Mutations in a minibinder against the YaeQ family protein from Pseudoalteromonas

The target is the YaeQ family protein from Pseudoalteromonas, and the sequence shown may be one domain of it.

Target sequence: MAKPFVFKARLNVADLYHHANHQEVFTTALQKAETLEHFVLKLLGYCALSYEQSAHMNNMAEKQKPDVWLEDEQGYITVALYACPLELEEIVRFSKQFQKLVLLIKEDPEWFEAVKERLSYVENLSIFELESDFVNSLSSALSRSLHWDIVIEQNQISVSDKFEYYETHASKLI

Starting binder, a minibinder of 77 residues: QELDEFLSEEELEGLSEEEKEELEELKKELIEFAKEMFPEVREALKENPDDEQARQMKRFLFRNIEAFGVDLDEVLQ

Predicted structure:
Amino acid sequence: MAKPFVFKARLNVADLYHHANHQEVFTTALQKAETLEHFVLKLLGYCALSYEQSAHMNNMAEKQKPDVWLEDEQGYITVALYACPLELEEIVRFSKQFQKLVLLIKEDPEWFEAVKERLSYVENLSIFELESDFVNSLSSALSRSLHWDIVIEQNQISVSDKFEYYETHASKLI
Amino acid sequence: QELDEFLSEEELEGLSEEEKEELEELKKELIEFAKEMFPEVREALKENPDDEQARQMKRFLFRNIEAFGVDLDEVLQ
Repeated sequence: MAKPFVFKARLNVADLYHHANHQEVFTTALQKAETLEHFVLKLLGYCALSYEQSAHMNNMAEKQKPDVWLEDEQGYITVALYACPLELEEIVRFSKQFQKLVLLIKEDPEWFEAVKERLSYVENLSIFELESDFVNSLSSALSRSLHWDIVIEQNQISVSDKFEYYETHASKLI
Repeated sequence: QELDEFLSEEELEGLSEEEKEELEELKKELIEFAKEMFPEVREALKENPDDEQARQMKRFLFRNIEAFGVDLDEVLQ
């Protein structure tokens, strides 16, 4: 009977890659079974896709939904993003289910080495990796009132909160 | 806006009654969450002191407890 922990988020997104700037103000929940790392990566994935008005974030831990997704006018998912490493079987299943599959992960070389040879069969997959220090630092610095200024570039993400500045390369593995 | 972590005394004095009520509601939610999570964090660190997820949750809880001025005795059981 875990009660989710609700955050009040104010995100100022400067997407230099898509030439889109916007502010997001909303509430979102950390589920009891959800790690802070997954929560952070999901928020970052949302920011990275929010240049599209159809961006959605999974606030209810629904198993049938990605962590973040875009829809077309007919309601079909054009991009499905997962904020974690997935098992190979899941990658294959989701690649058949969704038009485009994106993984946004913290550095996990053991996982990637285990799956990379098989990933050549998945043509609609992209995997982006963020540096461990960046993800760990943001995860440890979370507060109930989130106030992030986020800059998204082609190969870099920067986050400023009230006190600190964090920066990572966003490496495309696939 | 003014509910960022580590509000100053000046910022606290400038809050409207609605904002003060919102802050108290957030404190109550933090207390409830912390009471549920501290036992789980304690067990995880007992099994593996290097459990990074448990360490992050511990730091998160203490940071927010300090920021909202919550009494640790209230949440540590």

Everything below, structures and outcomes alike, comes from computation: "better" and "worse" reflect predicted interfaces, not measured affinities.

The first mutant changes three binder residues of the starting design: Met37→Asp in helix 2, and Glu52→Leu and Arg63→Thr in helix 3. Predicted affinity decreases, so the starting design remains the running best. Neither the old side chains nor the new ones have a reliably modelled position against the target, so there are no contacts to compare. All three mutations alter charge: one adds a negative charge, one removes a negative charge and one removes a positive charge. Which of them matters cannot be told from the combination.

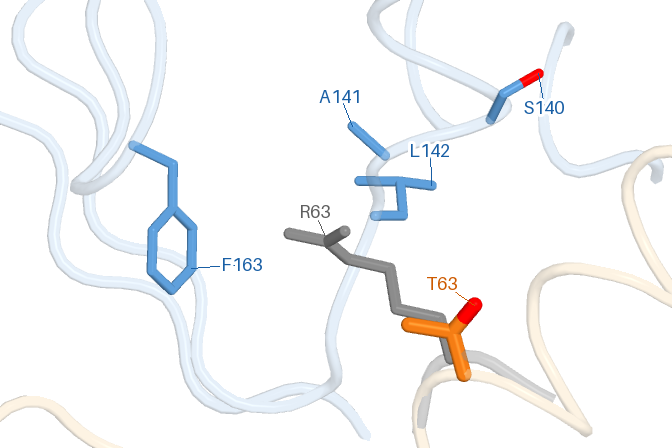
The Arg63→Thr mutation in close-up, with the old side chain gray, the new one orange, and the target's Ser140, Ala141, Leu142 and Phe163 blue. These views use one predicted model apiece and draw its polar contacts as dashes; some don't hold up in repeat predictions, and the text doesn't count them.

The next mutant, again built on the starting design, combines Glu5→Trp in the binder's N-terminal loop with Phe60→Ile in helix 3. It comes out behind in the prediction, and the running best is unchanged. Once more the model gives no trustworthy placement before or after, so contacts cannot explain the drop. Tryptophan replaces a charged side chain with a large aromatic one, while isoleucine stays hydrophobic but gives up an aromatic ring. Either change could be responsible.

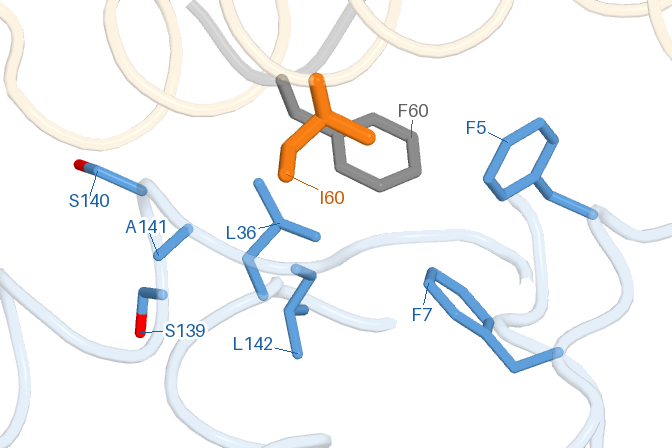
The Phe60→Ile mutation near the target's Phe5, Phe7, Leu36, Ser139, Ser140, Ala141 and Leu142.

Another mutant of the starting design carries Phe33→Trp in helix 2 and Gln53→Ala in helix 3. Predicted affinity stays about the same, and the mutations are not kept. Contacts do appear in this model: Trp33 lies against the target's Phe5 and Leu30, and Ala53 against the target's Thr35. A large aromatic side chain is a natural partner for Phe5 and Leu30, but here that match brings no predicted gain.

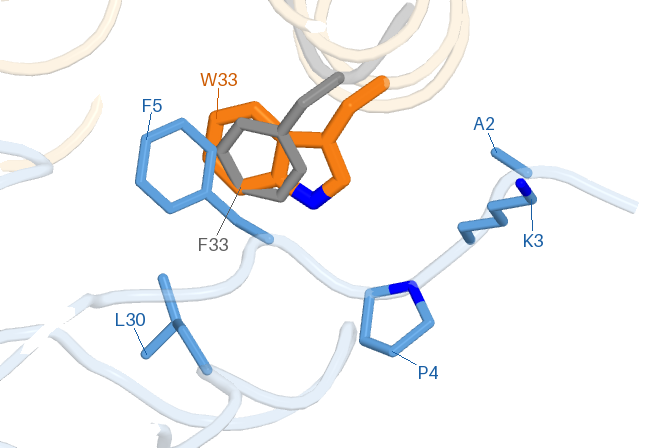
The Phe33→Trp mutation beside the target's Ala2, Lys3, Pro4, Phe5 and Leu30.

Three helix 2 mutations come together in the following mutant: Glu29→Leu, Phe33→Tyr and Glu40→Asp. The prediction shows essentially no change, so the starting design is still the running best. Tyr33 packs against the target's Pro4 and Phe5, and Asp40 forms a salt bridge with the target's Lys32. Leu29 makes only marginal contact with the target's Arg144, which is unsurprising, since leucine has no charge to offer an arginine. These contacts do not add up to a predicted improvement.

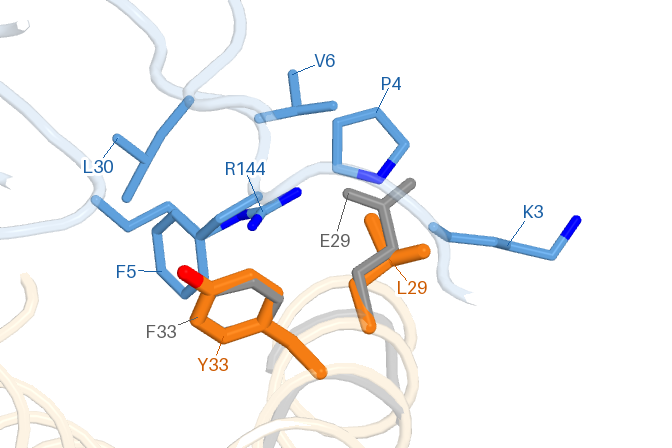
The Phe33→Tyr and Glu29→Leu mutations near the target's Lys3, Pro4, Phe5, Val6, Leu30 and Arg144.

A single mutation, Gln53→Asn in helix 3, is tested next on the starting design. It makes no real difference to predicted affinity and is not carried forward. Asn53 rests against the target's Thr35, the same residue that Ala53 touches. Since asparagine is simply a shorter side chain with the same amide group, a small effect is plausible.

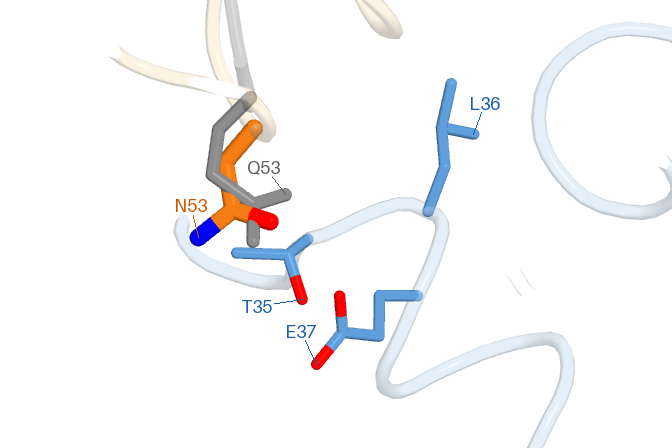
The Gln53→Asn mutation near the target's Thr35, Leu36 and Glu37.

The same kind of exchange is then made three residues further along helix 3, with Gln56→Asn as the only mutation. This one is predicted to improve binding by a large margin, and the mutant becomes the running best. Gln56 had no reliable placement, whereas Asn56 hydrogen-bonds to the target's Glu37 and Asn136 and packs against both of them and Ser139. All three target residues are polar, so an amide suits them. The shorter side chain may fit this spot better than glutamine, although the contacts alone do not prove it.

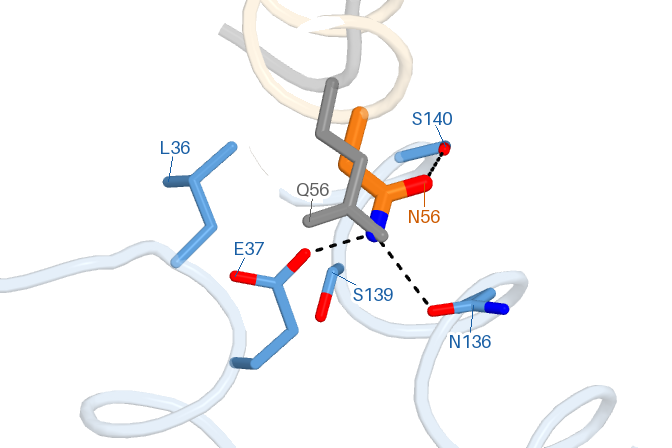
The Gln56→Asn mutation among the target's Leu36, Glu37, Asn136, Ser139 and Ser140.

From here on, the binder contains Asn56, and its modelled contacts can be compared directly. The next mutant adds Phe33→Trp in helix 2 and Glu52→Asp in helix 3. It comes out ahead in the prediction, and both mutations are carried forward. Yet the contacts at the two positions look the same as before: residue 33 still packs on the target's Phe5 and Leu30, and residue 52 still has a salt bridge with Lys106 and a hydrogen bond to Asn136. Tryptophan's larger aromatic surface may help, but the contact pattern does not show this, and the gain belongs to the pair.

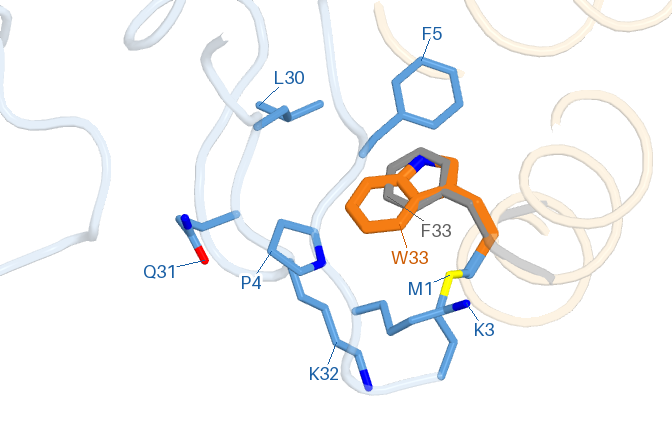
The Phe33→Trp mutation with the target's Met1, Lys3, Pro4, Phe5, Leu30, Gln31 and Lys32.

Now the N-terminal loop is probed with Asp4→Met. Predicted affinity decreases, and the running best stays as it was. Asp4 forms a salt bridge with the target's Lys162; Met4, which has no charge, makes no lasting contact with the target. Neighbouring Glu5 also loses its packing on Arg144 and its hydrogen bonds to the backbone of Arg144 and Ser145. The lost charge pairing may contribute, but so may the wider shift in the loop.

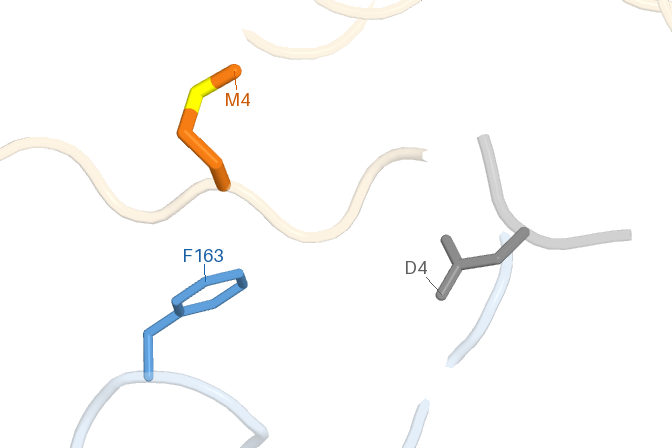
The Asp4→Met mutation, with the old binder laid onto the new pose and the target's Phe163 drawn.

Glu5→Trp returns, this time alone and on the running best. The mutation is predicted to impair binding and is dropped. Glu5 packs on the target's Ser143 and Arg144 and hydrogen-bonds to the backbone of Arg144 and Ser145. Trp5 packs on Phe5 and Arg144 instead, without those hydrogen bonds, and binder residue Glu36 loses its salt bridge with the target's Lys32. An acid suits a neighbourhood containing Arg144, so exchanging it for a bulky, uncharged side chain is a plausible source of the drop.

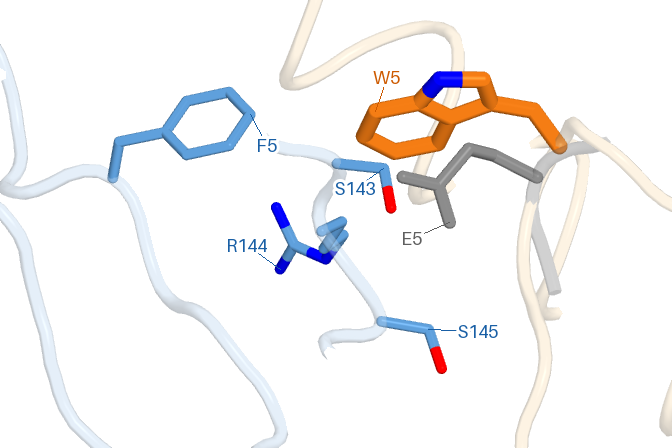
The Glu5→Trp mutation near the target's Phe5, Ser143, Arg144 and Ser145.

Glu2→Ser, in the same loop, comes next. The mutant comes out behind in the prediction, leaving the running best in place. Glu2 packs on the target's Lys8 and hydrogen-bonds to His147, while Ser2 has only slight contact with Ser145. Farther away, Asn56 loses its hydrogen bond to Glu37. Serine is smaller and uncharged, which may explain why the contacts with Lys8 and His147 disappear.

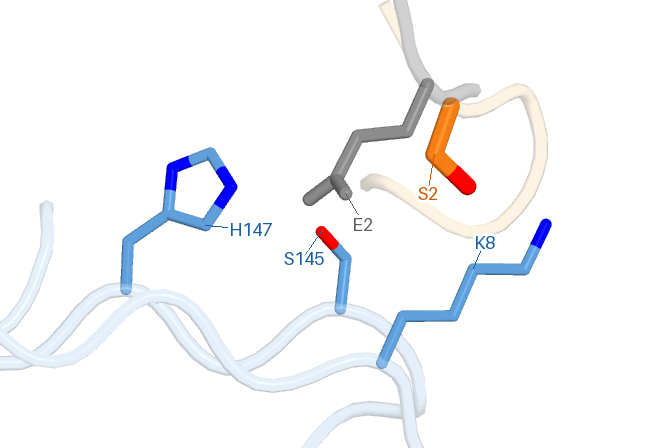
The Glu2→Ser mutation near the target's Lys8, Ser145 and His147.

Position 5 is then cut back to a small side chain with Glu5→Ala. Predicted affinity hardly moves, and the running best is kept. Ala5 makes no steady contact with the target, so all the contacts of Glu5 with Ser143, Arg144 and Ser145 are gone, as is the salt bridge between Asp4 and Lys162. Losing those contacts is therefore not enough to lower the prediction here. By inference, the bulk of tryptophan is a likelier problem at this position than the absence of glutamate.

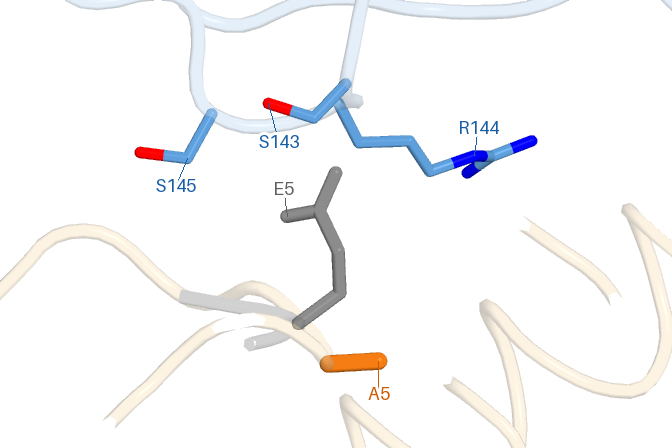
The Glu5→Ala mutation near the target's Ser143, Arg144 and Ser145.

In helix 2, Ala34→Ile is tried alone. Predicted affinity decreases sharply, and the mutation is rejected. Neither Ala34 nor Ile34 has a steady contact with the target, so the contacts do not explain the result. The added bulk might disturb the binder itself, but that remains a guess.

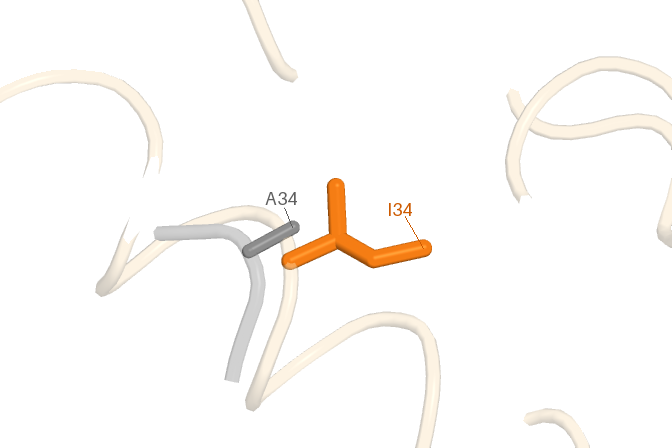
The Ala34→Ile mutation, with no target residue close enough to be drawn.

Another mutant combines Glu32→Pro and Glu36→Asp in helix 2 with Arg63→His in helix 3. It falls far behind in the prediction, and the running best does not change. Residue 32 does not touch the target in either form. Asp36 keeps the salt bridge with Lys32 but loses the packing on Met1. Arg63 packs on Ala141 and hydrogen-bonds to the backbone of Ala141 and Leu142, whereas His63 only grazes Ala141, Leu142 and Ser143. In the loop, Asp4 and Glu5 also lose contacts. Proline is a poor fit inside a helix and is a reasonable suspect, but the three mutations are not separated.

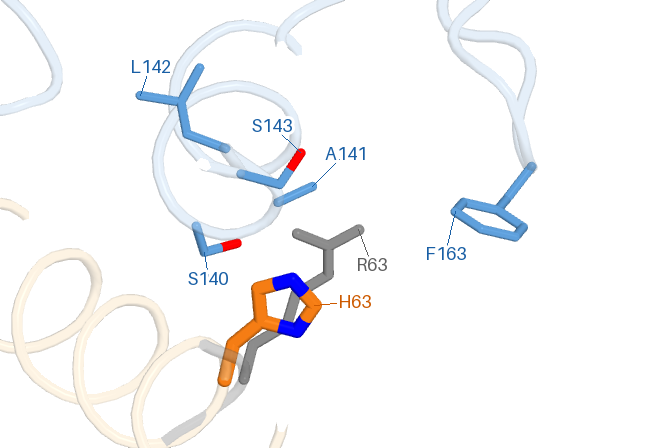
The Arg63→His mutation near the target's Ser140, Ala141, Leu142, Ser143 and Phe163.

The next mutant changes two loop residues, Asp4→Tyr and Phe6→Asn, together with Phe68→Gln in helix 3. It is predicted to improve binding, and all three mutations enter the running best. The loop gives up contacts: Asp4 had its salt bridge with Lys162, and Phe6 packed on Ser143 and Phe163 with a backbone hydrogen bond to Lys162, while Tyr4 and Asn6 have no steady contact. Gln68, however, hydrogen-bonds to Arg144, which the phenylalanine side chain could not do. Leu3 now packs on Lys8 and Arg144, and the backbone of Leu26 hydrogen-bonds to Arg144. These gains may outweigh the losses, but no single mutation can be credited.

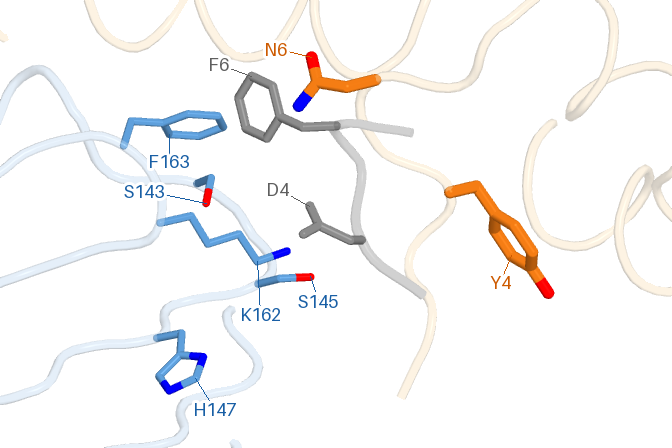
The Phe6→Asn and Asp4→Tyr mutations near the target's Ser143, Ser145, His147, Lys162 and Phe163.

Met37→Lys in helix 2 is then combined with Gln53→Thr and Arg59→Lys in helix 3. Predicted affinity is about the same, so the running best stands. Lys37 packs on the target's Lys32 and hydrogen-bonds to its backbone, where Met37 had slight contact. Thr53 keeps the packing on Thr35 and adds contact and a hydrogen bond with Glu37, and Lys59 packs on Ser140 just as Arg59 does. Meanwhile, Glu36 loses its packing on Met1 and Ala2, and Trp33 trades Ala2 for Lys32. Gains and losses may roughly cancel.

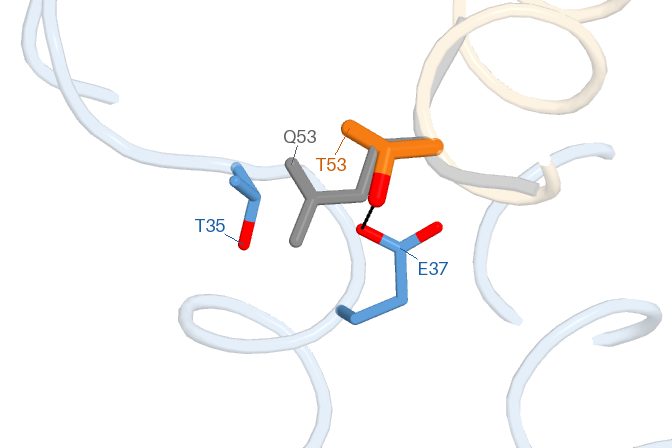
The Gln53→Thr mutation near the target's Thr35 and Glu37.

The best design overall is therefore the one with Tyr4, Asn6, Trp33, Asp52, Asn56 and Gln68, and its predicted affinity is far better than that of the starting design.

Final binder: QELYENLSEEELEGLSEEEKEELEELKKELIEWAKEMFPEVREALKENPDDDQARNMKRFLFRNIEAQGVDLDEVLQ

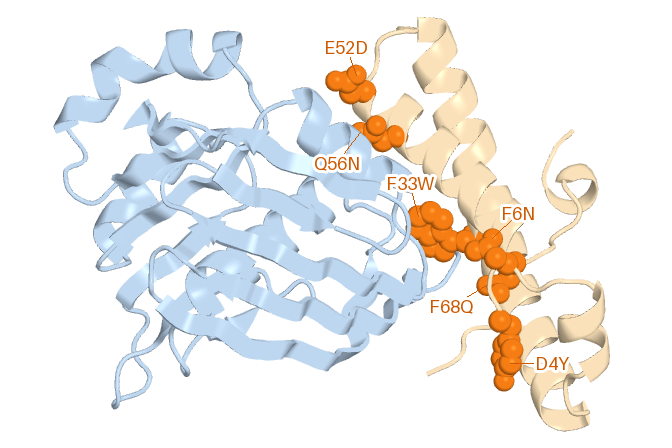
The whole final complex, with the target pale blue, the binder pale orange, and the side chains that differ from the start as orange spheres.

What does this target want from a binder? The clearest lesson is at position 56, where the predictions favor asparagine over glutamine, facing the target's polar Asn136 and Ser139. Close by, position 52 calls for an acid to pair with Lys106. Aspartate is in the final design, though its benefit was never isolated from Trp33, and it sits near the target's Glu37, a like charge.

The hydrophobic part of the site favors aromatic side chains: Trp33 against Phe5 and Leu30, and Phe60 against Phe5, Phe7, Leu36 and Leu142. Support for Trp33 is moderate, since it helped only alongside Asp52 and made no difference in an earlier pairing. At the edges, charge and hydrogen bonding matter more. Glu36 pairs with Lys32, Glu29 and Gln68 engage Arg144, and Arg63 reaches the backbone of Ala141. Keeping Arg63 is sensible, though both of its replacements were tested in company.

Position 53 is tolerant: alanine, asparagine and threonine all leave the prediction about level. The loop is subtler. Glutamate or alanine is acceptable at position 5, but tryptophan is best avoided, and Glu2 is better kept than cut to serine. At position 4, methionine is unfavorable, while tyrosine is known only as part of a successful group. Finally, the predictions favor leaving Ala34 small and advise caution with proline inside helix 2, even where a residue does not touch the target.